The target was an HTH gntR-type domain-containing protein from Dactylosporangium, possibly a single domain of it: MPADNNGDDRPEWERVAAGLRARIKAGQPGDRLPSIAELGAEYGVGATTVKMAISHLRATGEVRTRRGMGTFIPSGPADAAGD

The starting binder was an antibody Fv: VH: DVQLQESGPSLVKPSQTLSLTCSVTGDSISNGAWSWIRKFPGNRLEYMGYVDEEEDIYYNPSLKSRISITRDTSKNQYYLDLNSVTTEDTATYYCANIRYGYWGQGTLVTVSA VL: DIVLTQSPATLSVTPGNSVSLSCRASQSVEDLLHWYQQKSHESPRLLIKAASERMSGIPSRFSGSGSGTDFTLSINSVETEDFGMYFCQQTYTPNITFGGGTKLEIK

Structure prediction before any mutation:
Amino acid sequence: MPADNNGDDRPEWERVAAGLRARIKAGQPGDRLPSIAELGAEYGVGATTVKMAISHLRATGEVRTRRGMGTFIPSGPADAAGD
Amino acid sequence: DVQLQESGPSLVKPSQTLSLTCSVTGDSISNGAWSWIRKFPGNRLEYMGYVDEEEDIYYNPSLKSRISITRDTSKNQYYLDLNSVTTEDTATYYCANIRYGYWGQGTLVTVSA
Amino acid sequence: DIVLTQSPATLSVTPGNSVSLSCRASQSVEDLLHWYQQKSHESPRLLIKAASERMSGIPSRFSGSGSGTDFTLSINSVETEDFGMYFCQQTYTPNITFGGGTKLEIK
């Protein structure tokens, strides 16, 4: 999705979340996603907006955060389930 | 097995603060996001918000000025504070982890003079 | 907010027959629509995640389909333990919303 999406009236964090979801579909389990700063620059939004998007994706299990290492695509259902 | 259990008062007076505790067993609340959800009479469900492992929070905008969700990882508990309640806050309150679909049994809180 | 409209409100069925429950979203939620069952005096139980992913331990007679705005939960050959309330939930946005529910009851 383009960073400057004319006519897109979704909230900024929703547009960031949609972009992250597209990357997850295109990527591989274990891939590291761009940093908060990189996403902010890419989407033209503040860090708070990016953190909100990542926090939501973490809450739903669509991403994982490893403290000090960044945000990652989960390694599969077993990893997401915690079994 | 992961289990979530709500505790707190069943009756709260209008204008007071509703305070609930969720006790979690079988998993650490240091990981993941931990939510509060309520069900009104008539079966309408409302997502209230969460606190997560990074201490990030989300609050439903309809509650944003009244709600606080916090946690204590040493007790493996997280909490709901809802200020200035009215009778419209009467509901069954659930703690939940949305990622896995785990919910507590729910606790009915009645707000009545 | 994304409104989820479930229909019908009540569905009466004879065990052994098949049923479909509808959930319609006011805007696209992609595949981030989930189905819960809640029986009297029990916690909600997640049946189907992400429109079609049946959760571990859920009988194969339950299946989900749809994407975008129109979603269906199907129960093939309803059994007596299936009666109860069914809710859809979207997690496309942080302001998570639920449908009003469909009560599945014995005919």
């Amino acid at each position: 999705m383009p960073a400057d999406n004319n006519g897109d009236d979704r909230p900024e964090w929703e547009r960031v979340a949609a972009g992250l979801r597209a990357r997850i579909k295109a990527g591989q389990p274990g891939d590291r996603l761009p940093s908060i700063a990189e996403l902010g620059a890419e989407y033209g939004v503040g860090a708070t907006t990016v953190k909100m998007a990542i926090s939501h994706l973490r809450a739903t299990g669509e991403v994982r955060t490893r403290r000090g290492m960044g945000t990652f695509i989960p390694s599969g259902p077993a990893d997401a389930a915690g079994d | 097995d992961v289990q979530l259990q709500e505790s707190g008062p069943s009756l709260v007076k209008p204008s007071q603060t509703l305070s609930l505790t969720c006790s979690v067993t079988g998993d650490s609340i240091s990981n993941g996001a931990w939510s509060w959800i309520r069900k009104f009479p008539g079966n309408r469900l409302e997502y209230m918000g969460y606190v997560d492992e990074e201490e990030d929070i989300y609050y439903n905008p309809s509650l944003k000025s009244r709600i606080s969700i916090t946690r204590d990882t040493s007790k493996n508990q997280y909490y709901l504070d809802l200020n200035s309640v009215t009778t419209e806050d009467t509901a069954t309150y659930y703690c939940a982890n949305i990622r896995y679909g785990y919910w507590g049994q729910g606790t009915l809180v009645t707000v009545s003079a | 907010d994304i409104v989820l409209t479930q229909s019908p409100a009540t569905l009466s069925v004879t065990p052994g027959n098949s049923v479909s429950l509808s959930c319609r979203a006011s805007q696209s939620v992609e595949d981030l629509l989930h189905w819960y069952q809640q029986k009297s005096h029990e916690s909600p139980r997640l049946l189907i995640k992400a429109a079609s992913e049946r959760m571990s331990g859920i009988p194969s007679r339950f299946s989900g389909s749809g994407s975008g705005t129109d979603f269906t939960l199907s129960i093939n050959s309803v059994e007596t333990e299936d009666f109860g309330m069914y809710f859809c939930q979207q997690t496309y946005t942080p302001n998570i919303t639920f449908g009003g529910g469909t009560k599945l009851e014995i005919k």

Numbering is sequential along each chain shown. Binder residues are marked VH or VL, and unmarked residues belong to the target.

The site was mostly helical, comprising Trp13, Arg21 and a stretch from Lys51 to Thr60, with Gly61, Glu62, Thr65 and Arg67 beyond it. At the start, CDR-H2 met Ser55 and Arg58, CDR-H3 lay against Ala59 through Gly61, and CDR-L3 reached Trp13, Arg21 and His56. Every structure here, and every gain, loss or lack of change, was estimated by computation rather than measured.

## Variant 1: VL Y92F

VL Y92F, in CDR-L3, left computed binding about level with the starting design, which remained the baseline. Removing the hydroxyl cost a hydrogen bond to Arg10, but VL Phe92 kept the backbone hydrogen bond to Arg21 and packed against that residue. Contacts also appeared elsewhere, including a salt bridge from VH Asp56 to Lys51, so the Arg10 bond seemed dispensable or readily offset.

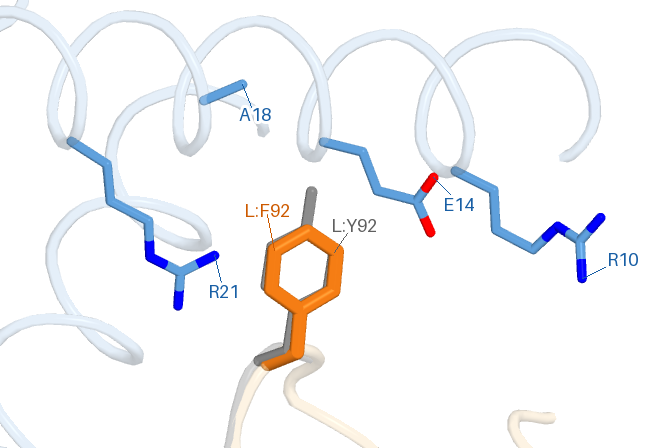
VL Y92F beside Arg10, Glu14, Ala18 and Arg21, with the old side chain gray, the new one orange and target residues blue. These views use one predicted model apiece and draw its polar contacts as dashes; the description keeps to bonds found in a majority of the models.

## Variant 2: VL T91H and Y92E

With VL T91H and Y92E, computed binding fell sharply. Both original residues had made backbone hydrogen bonds to Arg21, and VL Thr91 another to His56. The variant could not be placed reliably on the target. Added bulk or charge may have disturbed this stretch of CDR-L3 backbone.

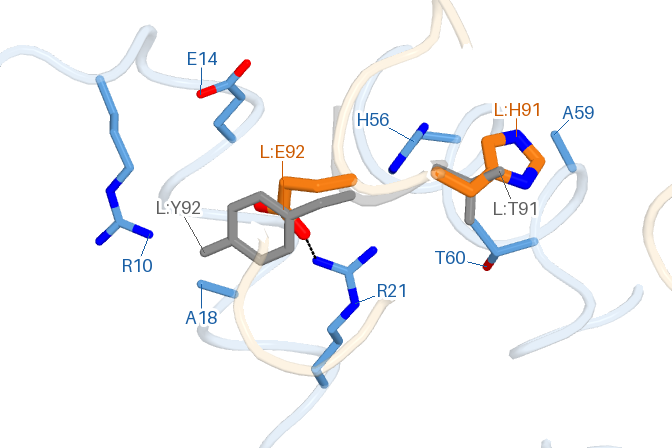
VL T91H and Y92E near Arg10, Arg21, His56 and Thr60.

## Variant 3: VH D52Y and VL Y92Q

The pairing of VH D52Y and VL Y92Q ranked far worse. In CDR-H2, VH Asp52 had hydrogen-bonded to Ser55 and formed a salt bridge with Arg58, which a large neutral tyrosine could not reproduce. VL Tyr92 had bonded to Arg10 and Arg21. No dependable complex emerged, and either replacement could have contributed.

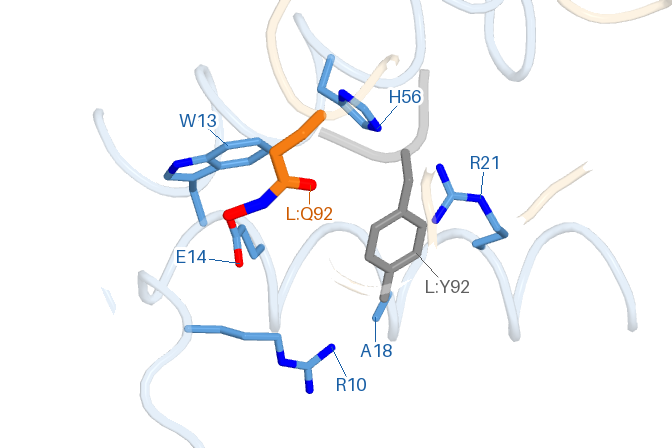
VL Y92Q with Arg10, Trp13, Arg21 and His56.

## Variant 4: VH E54N and VL P94T

VH E54N with VL P94T sent computed binding steeply down. VH Glu54 had rested against Arg58 and paired with Arg67, while VL Pro94 lay against Trp13 and His56. The variant gave up a negative charge in one loop and a rigid ring in another, and its position on the target was uncertain.

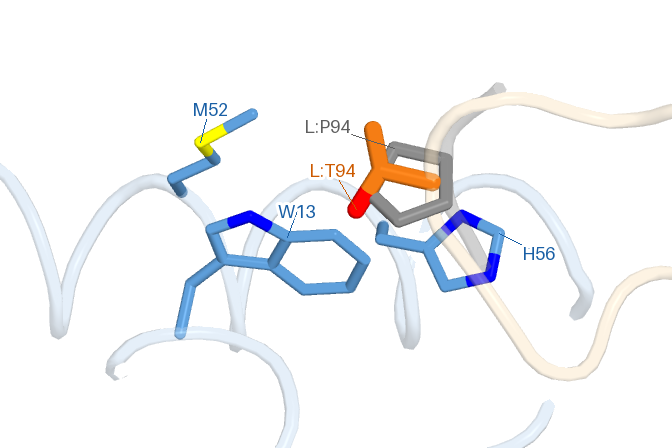
VL P94T laid onto the baseline pose, with Trp13, Met52 and His56.

## Variant 5: VH Y50W and E54D

Two CDR-H2 replacements, VH Y50W and E54D, together ranked worse. Tryptophan still covered Ser55 and Ala59 but lost the tyrosine's hydrogen bonds to the side chain and backbone of Ser55. VH Asp54 kept the Arg67 salt bridge and traded packing on Arg58 for a salt bridge. The missing hydroxyl was a plausible cause, though it was not tested alone.

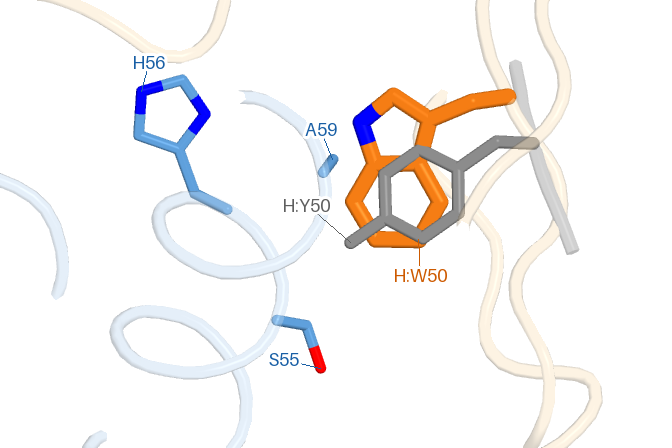
VH Y50W beside Ser55, His56 and Ala59.

## Variant 6: VL Y92F and T93R

Computed binding went down with VL Y92F and T93R. VL Thr93 had only grazed Trp13, Glu14 and His56, whereas arginine packed against Glu14 and formed a salt bridge with it. VL Phe92 again lost the Arg10 bond and kept the one to Arg21. Because VL Y92F alone had been neutral, the arginine was the likely liability, although its contacts did not explain why.

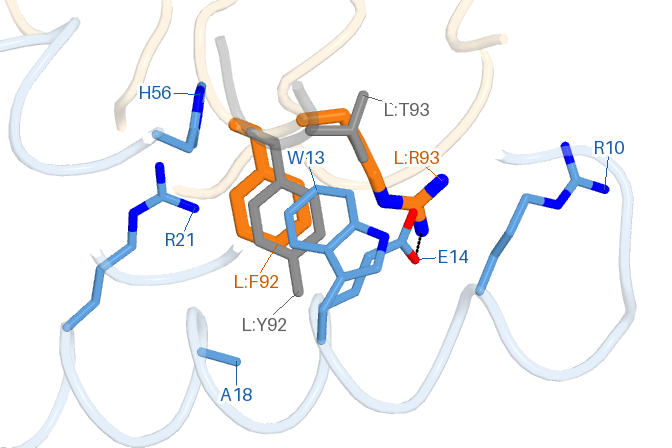
VL Y92F and T93R near Arg10, Trp13, Glu14 and Arg21.

## Variant 7: VH D52S and E53D

The variant carrying VH D52S and E53D ranked much worse and gave no trustworthy pose. VH Asp52 had engaged Ser55 and Arg58, and VH Glu53 had leaned on Arg58. Removing one acid and shortening its neighbor probably left that arginine less well matched.

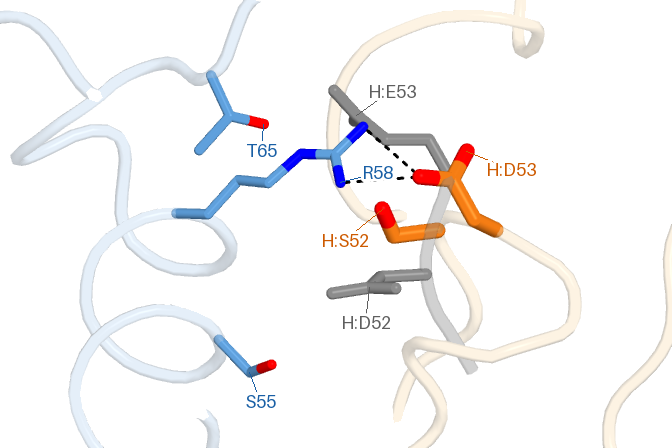
VH D52S and E53D with Ser55, Arg58 and Thr65.

## Variant 8: VL T91H and P94T

Combining VL T91H and P94T caused a large drop in computed binding. Both original residues had contacted His56, along with Arg21 for VL Thr91 and Trp13 for VL Pro94. The new contacts could not be established. Each replacement had appeared in an earlier poor pair, but neither had been isolated.

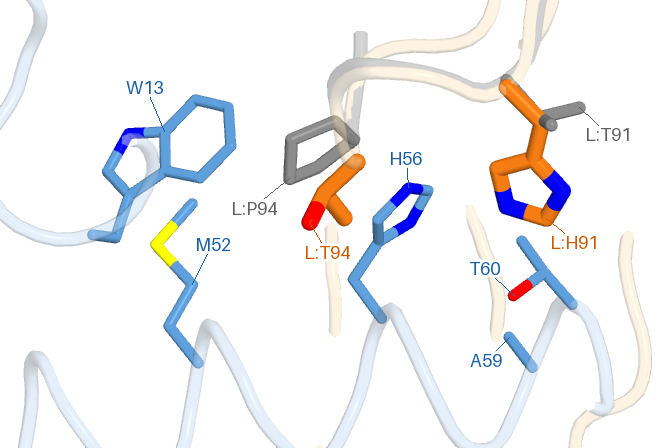
VL T91H and P94T overlaid on the baseline pose, near Trp13, His56 and Thr60.

## Variant 9: VH D52E and VL T91S

VH D52E plus VL T91S ranked far worse, with no reliable placement. Both replacements preserved the functional group, lengthening the acid that had met Ser55 and Arg58 and removing a methyl from the residue whose backbone had bonded to Arg21 and His56. This suggested that exact shape mattered at one or both positions.

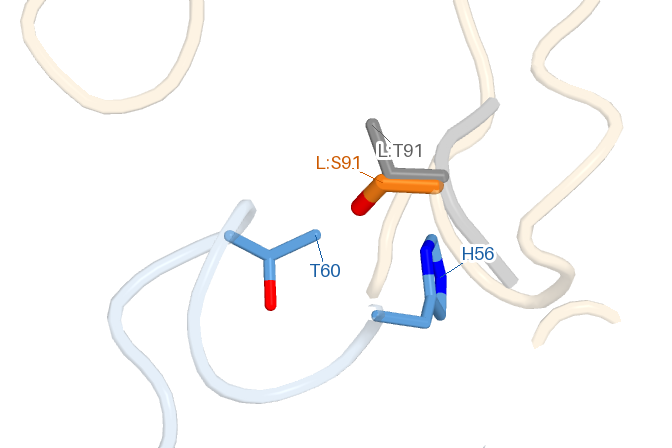
VL T91S on the baseline pose, beside His56 and Thr60.

## Variant 10: VL L32K

VL L32K, in CDR-L1, raised computed binding and became the baseline. Leucine had packed against Arg21. Lysine kept that contact and added packing and a salt bridge with Glu62, as suits a long hydrocarbon stem with a charged tip. The new pairing apparently outweighed both the nearby positive charge of Arg21 and the loss of a salt bridge between VL Glu30 and Lys25. A like-charge approach between VH Arg99 and Arg64 also disappeared.

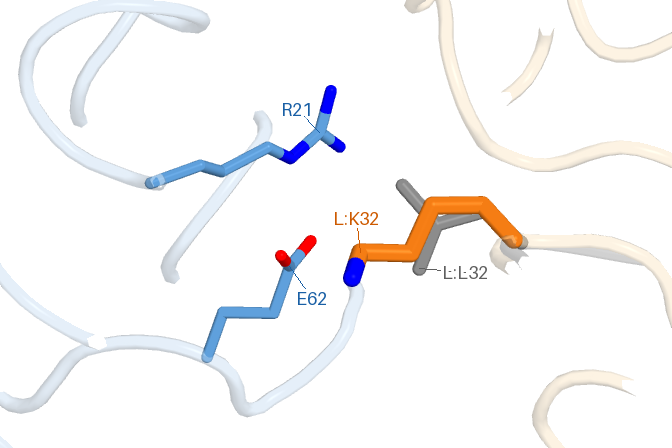
VL L32K with Arg21 and Glu62.

## Variant 11: VH R99K and VL P94Q

Against the new baseline, VH R99K with VL P94Q ranked much worse. VH Arg99, in CDR-H3, had lain on Thr60 and Gly61, and VL Pro94 on Trp13 and His56. Lysine retained the charge without the flat guanidinium group, but the complex was too uncertain to show whether that mattered.

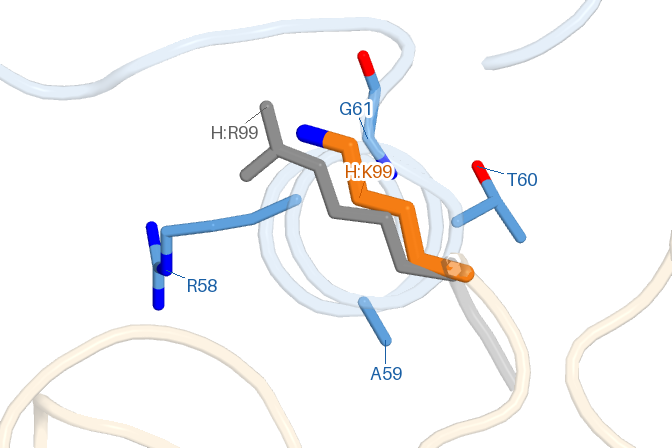
VH R99K superimposed on the baseline pose, with Arg58, Ala59, Thr60 and Gly61.

## Variant 12: VL P94Q

On its own, VL P94Q lowered computed binding greatly. A flexible polar side chain replaced the ring that had sat against Trp13 and His56, and no convincing pose was found. In this background, proline's packing or backbone restraint seemed important, and its loss could have sufficed to explain the previous result.

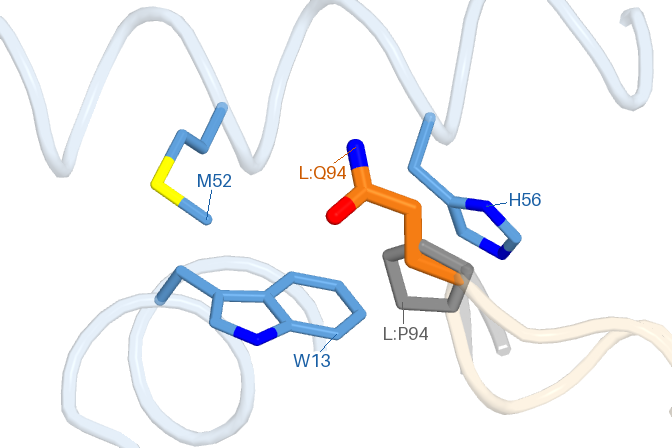
VL P94Q beside Trp13, Met52 and His56.

## Variant 13: VH A33S and E53K

A steep fall in computed binding followed VH A33S and E53K. VH Ala33, in CDR-H1, had packed against Ala59, while VH Glu53 only brushed Arg58 in this baseline. A hydroxyl at a nonpolar contact or a positive charge near arginine could have been unfavorable, but there was no reliable structure to confirm either.

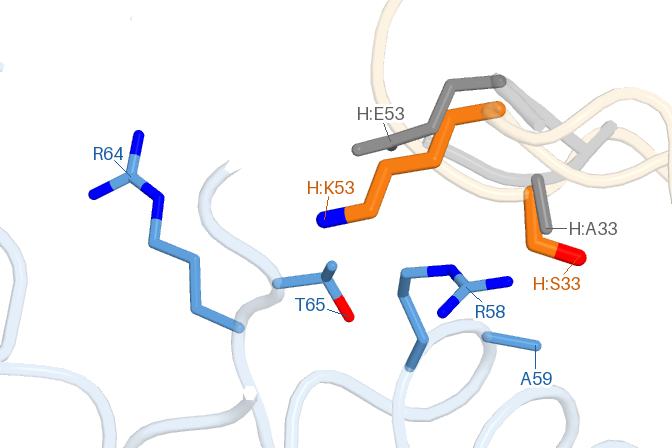
VH A33S and E53K laid onto the baseline pose, near Arg58, Ala59 and Arg64.

## Variant 14: VH S30A and D56I

VH S30A and D56I ranked better, and both were carried forward. VH position 30 made no lasting target contact before or after. VH Asp56 had touched Ser55 and formed a salt bridge with Arg58, whereas isoleucine packed across Lys51, Met52 and Ser55. Broader nonpolar contact with the helix plausibly repaid the lost bridge, although an indirect contribution from VH Ala30 could not be excluded.

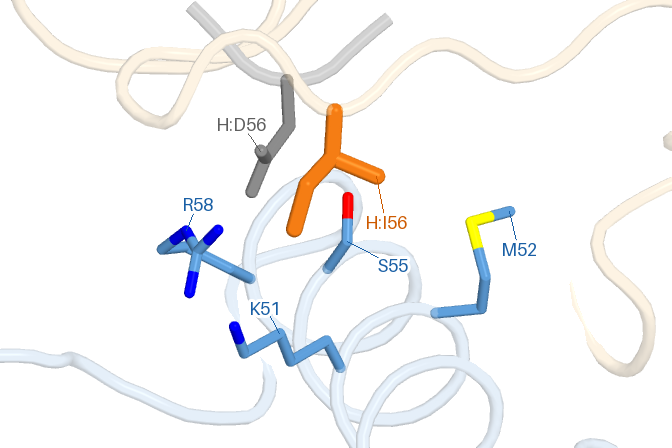
VH D56I with Lys51, Met52, Ser55 and Arg58.

## Variant 15: VH N31D and VL P94Q

Computed binding went up with VH N31D and VL P94Q, making this variant the baseline. Neither residue at VH position 31 contacted the target steadily. VL Gln94 kept proline's contact with Trp13 but not His56, which VL Ile96 now packed against, and VL Thr93 lost its packing on Glu14.

The contacts did not fully explain the contrast with variant 12. Here the glutamine was accompanied by VH Ala30, Asp31 and Ile56, so its effect apparently depended on the surrounding sequence.

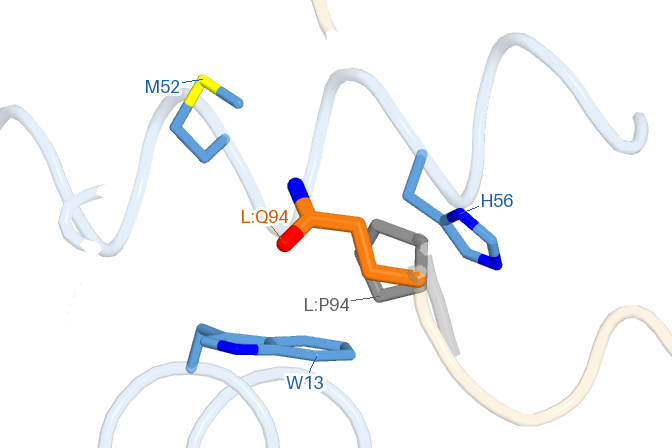
VL P94Q near Trp13, Met52 and His56.

## Variant 16: VH I56G and VL E30A

VH I56G together with VL E30A ranked far worse and left the pose unresolved. VH Ile56 had covered Met52 and Ser55, while VL Glu30 had scarcely reached Arg21. Glycine offered no side chain for packing and may have loosened CDR-H2, making it the likelier cause.

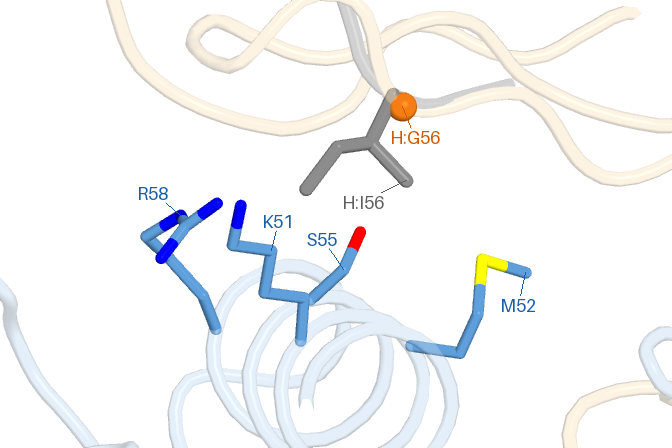
VH I56G overlaid on the baseline pose, with Lys51, Met52, Ser55 and Arg58.

## Variant 17: VH E54V and VL Y92A

Computed binding dropped heavily with VH E54V and VL Y92A. In the baseline, VH Glu54 only skimmed Arg58 and Thr65, and VL Tyr92 bonded to Arg21 through its backbone. These contacts did not account for so large a loss, and the new ones were uncertain. Loop shape or longer-range charge attraction may have suffered.

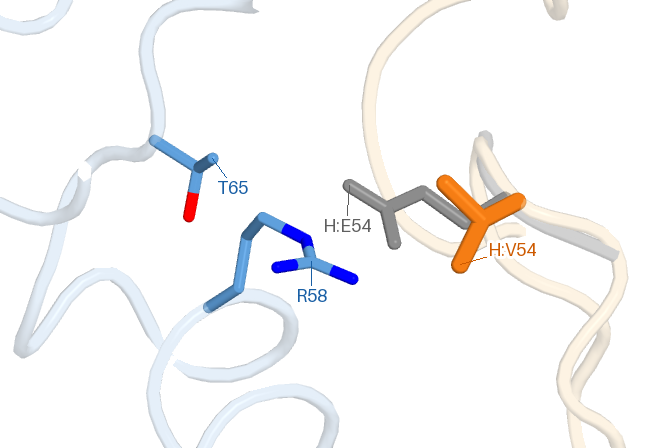
VH E54V on the baseline pose, beside Arg58 and Thr65.

## Variant 18: VH Y50E and VL Y92F

With VH Y50E and VL Y92F, the design ranked much worse and lacked a dependable pose. VH Tyr50 had packed against Ser55 and Ala59 and hydrogen-bonded to Ser55 and the His56 backbone. VL Y92F had earlier been neutral and preserved the backbone bond to Arg21, so exchanging the VH aromatic ring for a charged group was the more probable cause.

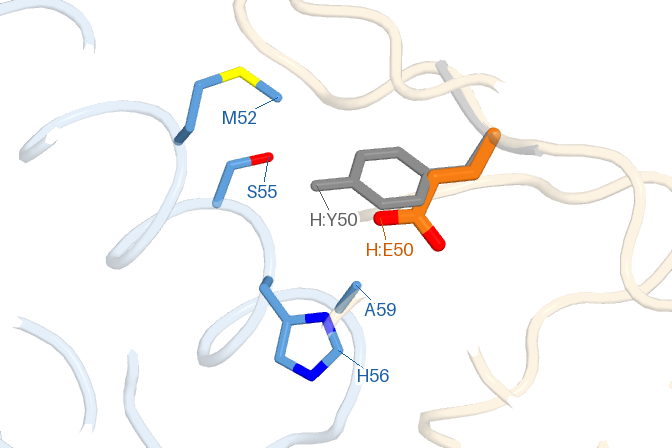
VH Y50E laid onto the baseline pose, with Met52, Ser55, His56 and Ala59.

## The resulting design

Variant 15 was the best overall, carrying VH S30A, N31D and D56I with VL L32K and P94Q. It ranked far better than the start, and its interface was predicted with confidence.

Its sequence was: VH: DVQLQESGPSLVKPSQTLSLTCSVTGDSIADGAWSWIRKFPGNRLEYMGYVDEEEIIYYNPSLKSRISITRDTSKNQYYLDLNSVTTEDTATYYCANIRYGYWGQGTLVTVSA VL: DIVLTQSPATLSVTPGNSVSLSCRASQSVEDKLHWYQQKSHESPRLLIKAASERMSGIPSRFSGSGSGTDFTLSINSVETEDFGMYFCQQTYTQNITFGGGTKLEIK

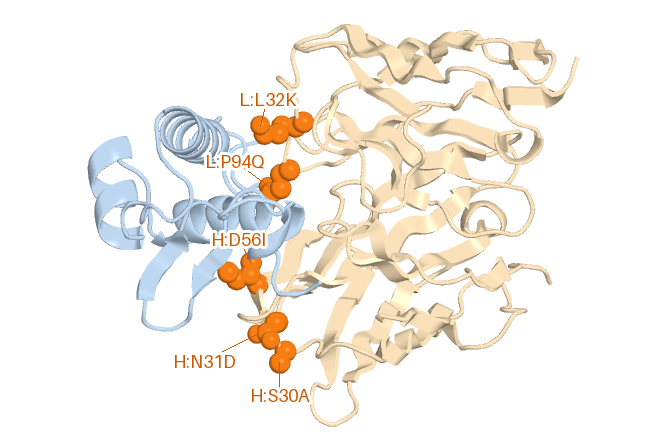
The whole final complex, with the target pale blue, the binder pale orange and side chains that differ from the start as orange spheres.

## What the predictions favored

Around Ser55, Arg58 and Ala59, the predictions favored a hydroxyl-bearing aromatic at VH position 50 and a short acid at VH position 52, with VH Glu53 also pairing with Arg58. Small VH Ala33 sat against Ala59, and VH Arg99 bonded to the Ala59 backbone while covering Thr60 and Gly61. Toward Met52, a hydrophobic side chain at VH position 56 appeared preferable to aspartate or glycine. All of these preferences were inferred from paired replacements.

The clearest single gain in computed binding came from a long, positively charged side chain at VL position 32, reaching Glu62. CDR-L3 held Arg21 and His56 through backbone hydrogen bonds, with threonine favored at VL position 91 and either tyrosine or phenylalanine tolerated at VL position 92. VL position 94 covered Trp13 with proline or, in the final background only, glutamine, while VL Ile96 covered His56.

The predictions disfavored variants that altered VH Tyr50, VH Asp52 or VL Thr91, put lysine at VH position 53 or put arginine at VL position 93. Salt bridges alone were a poor guide to computed binding, since one variant added a bridge to Glu14 and ranked worse, while another gave up a bridge to Arg58 and ranked better.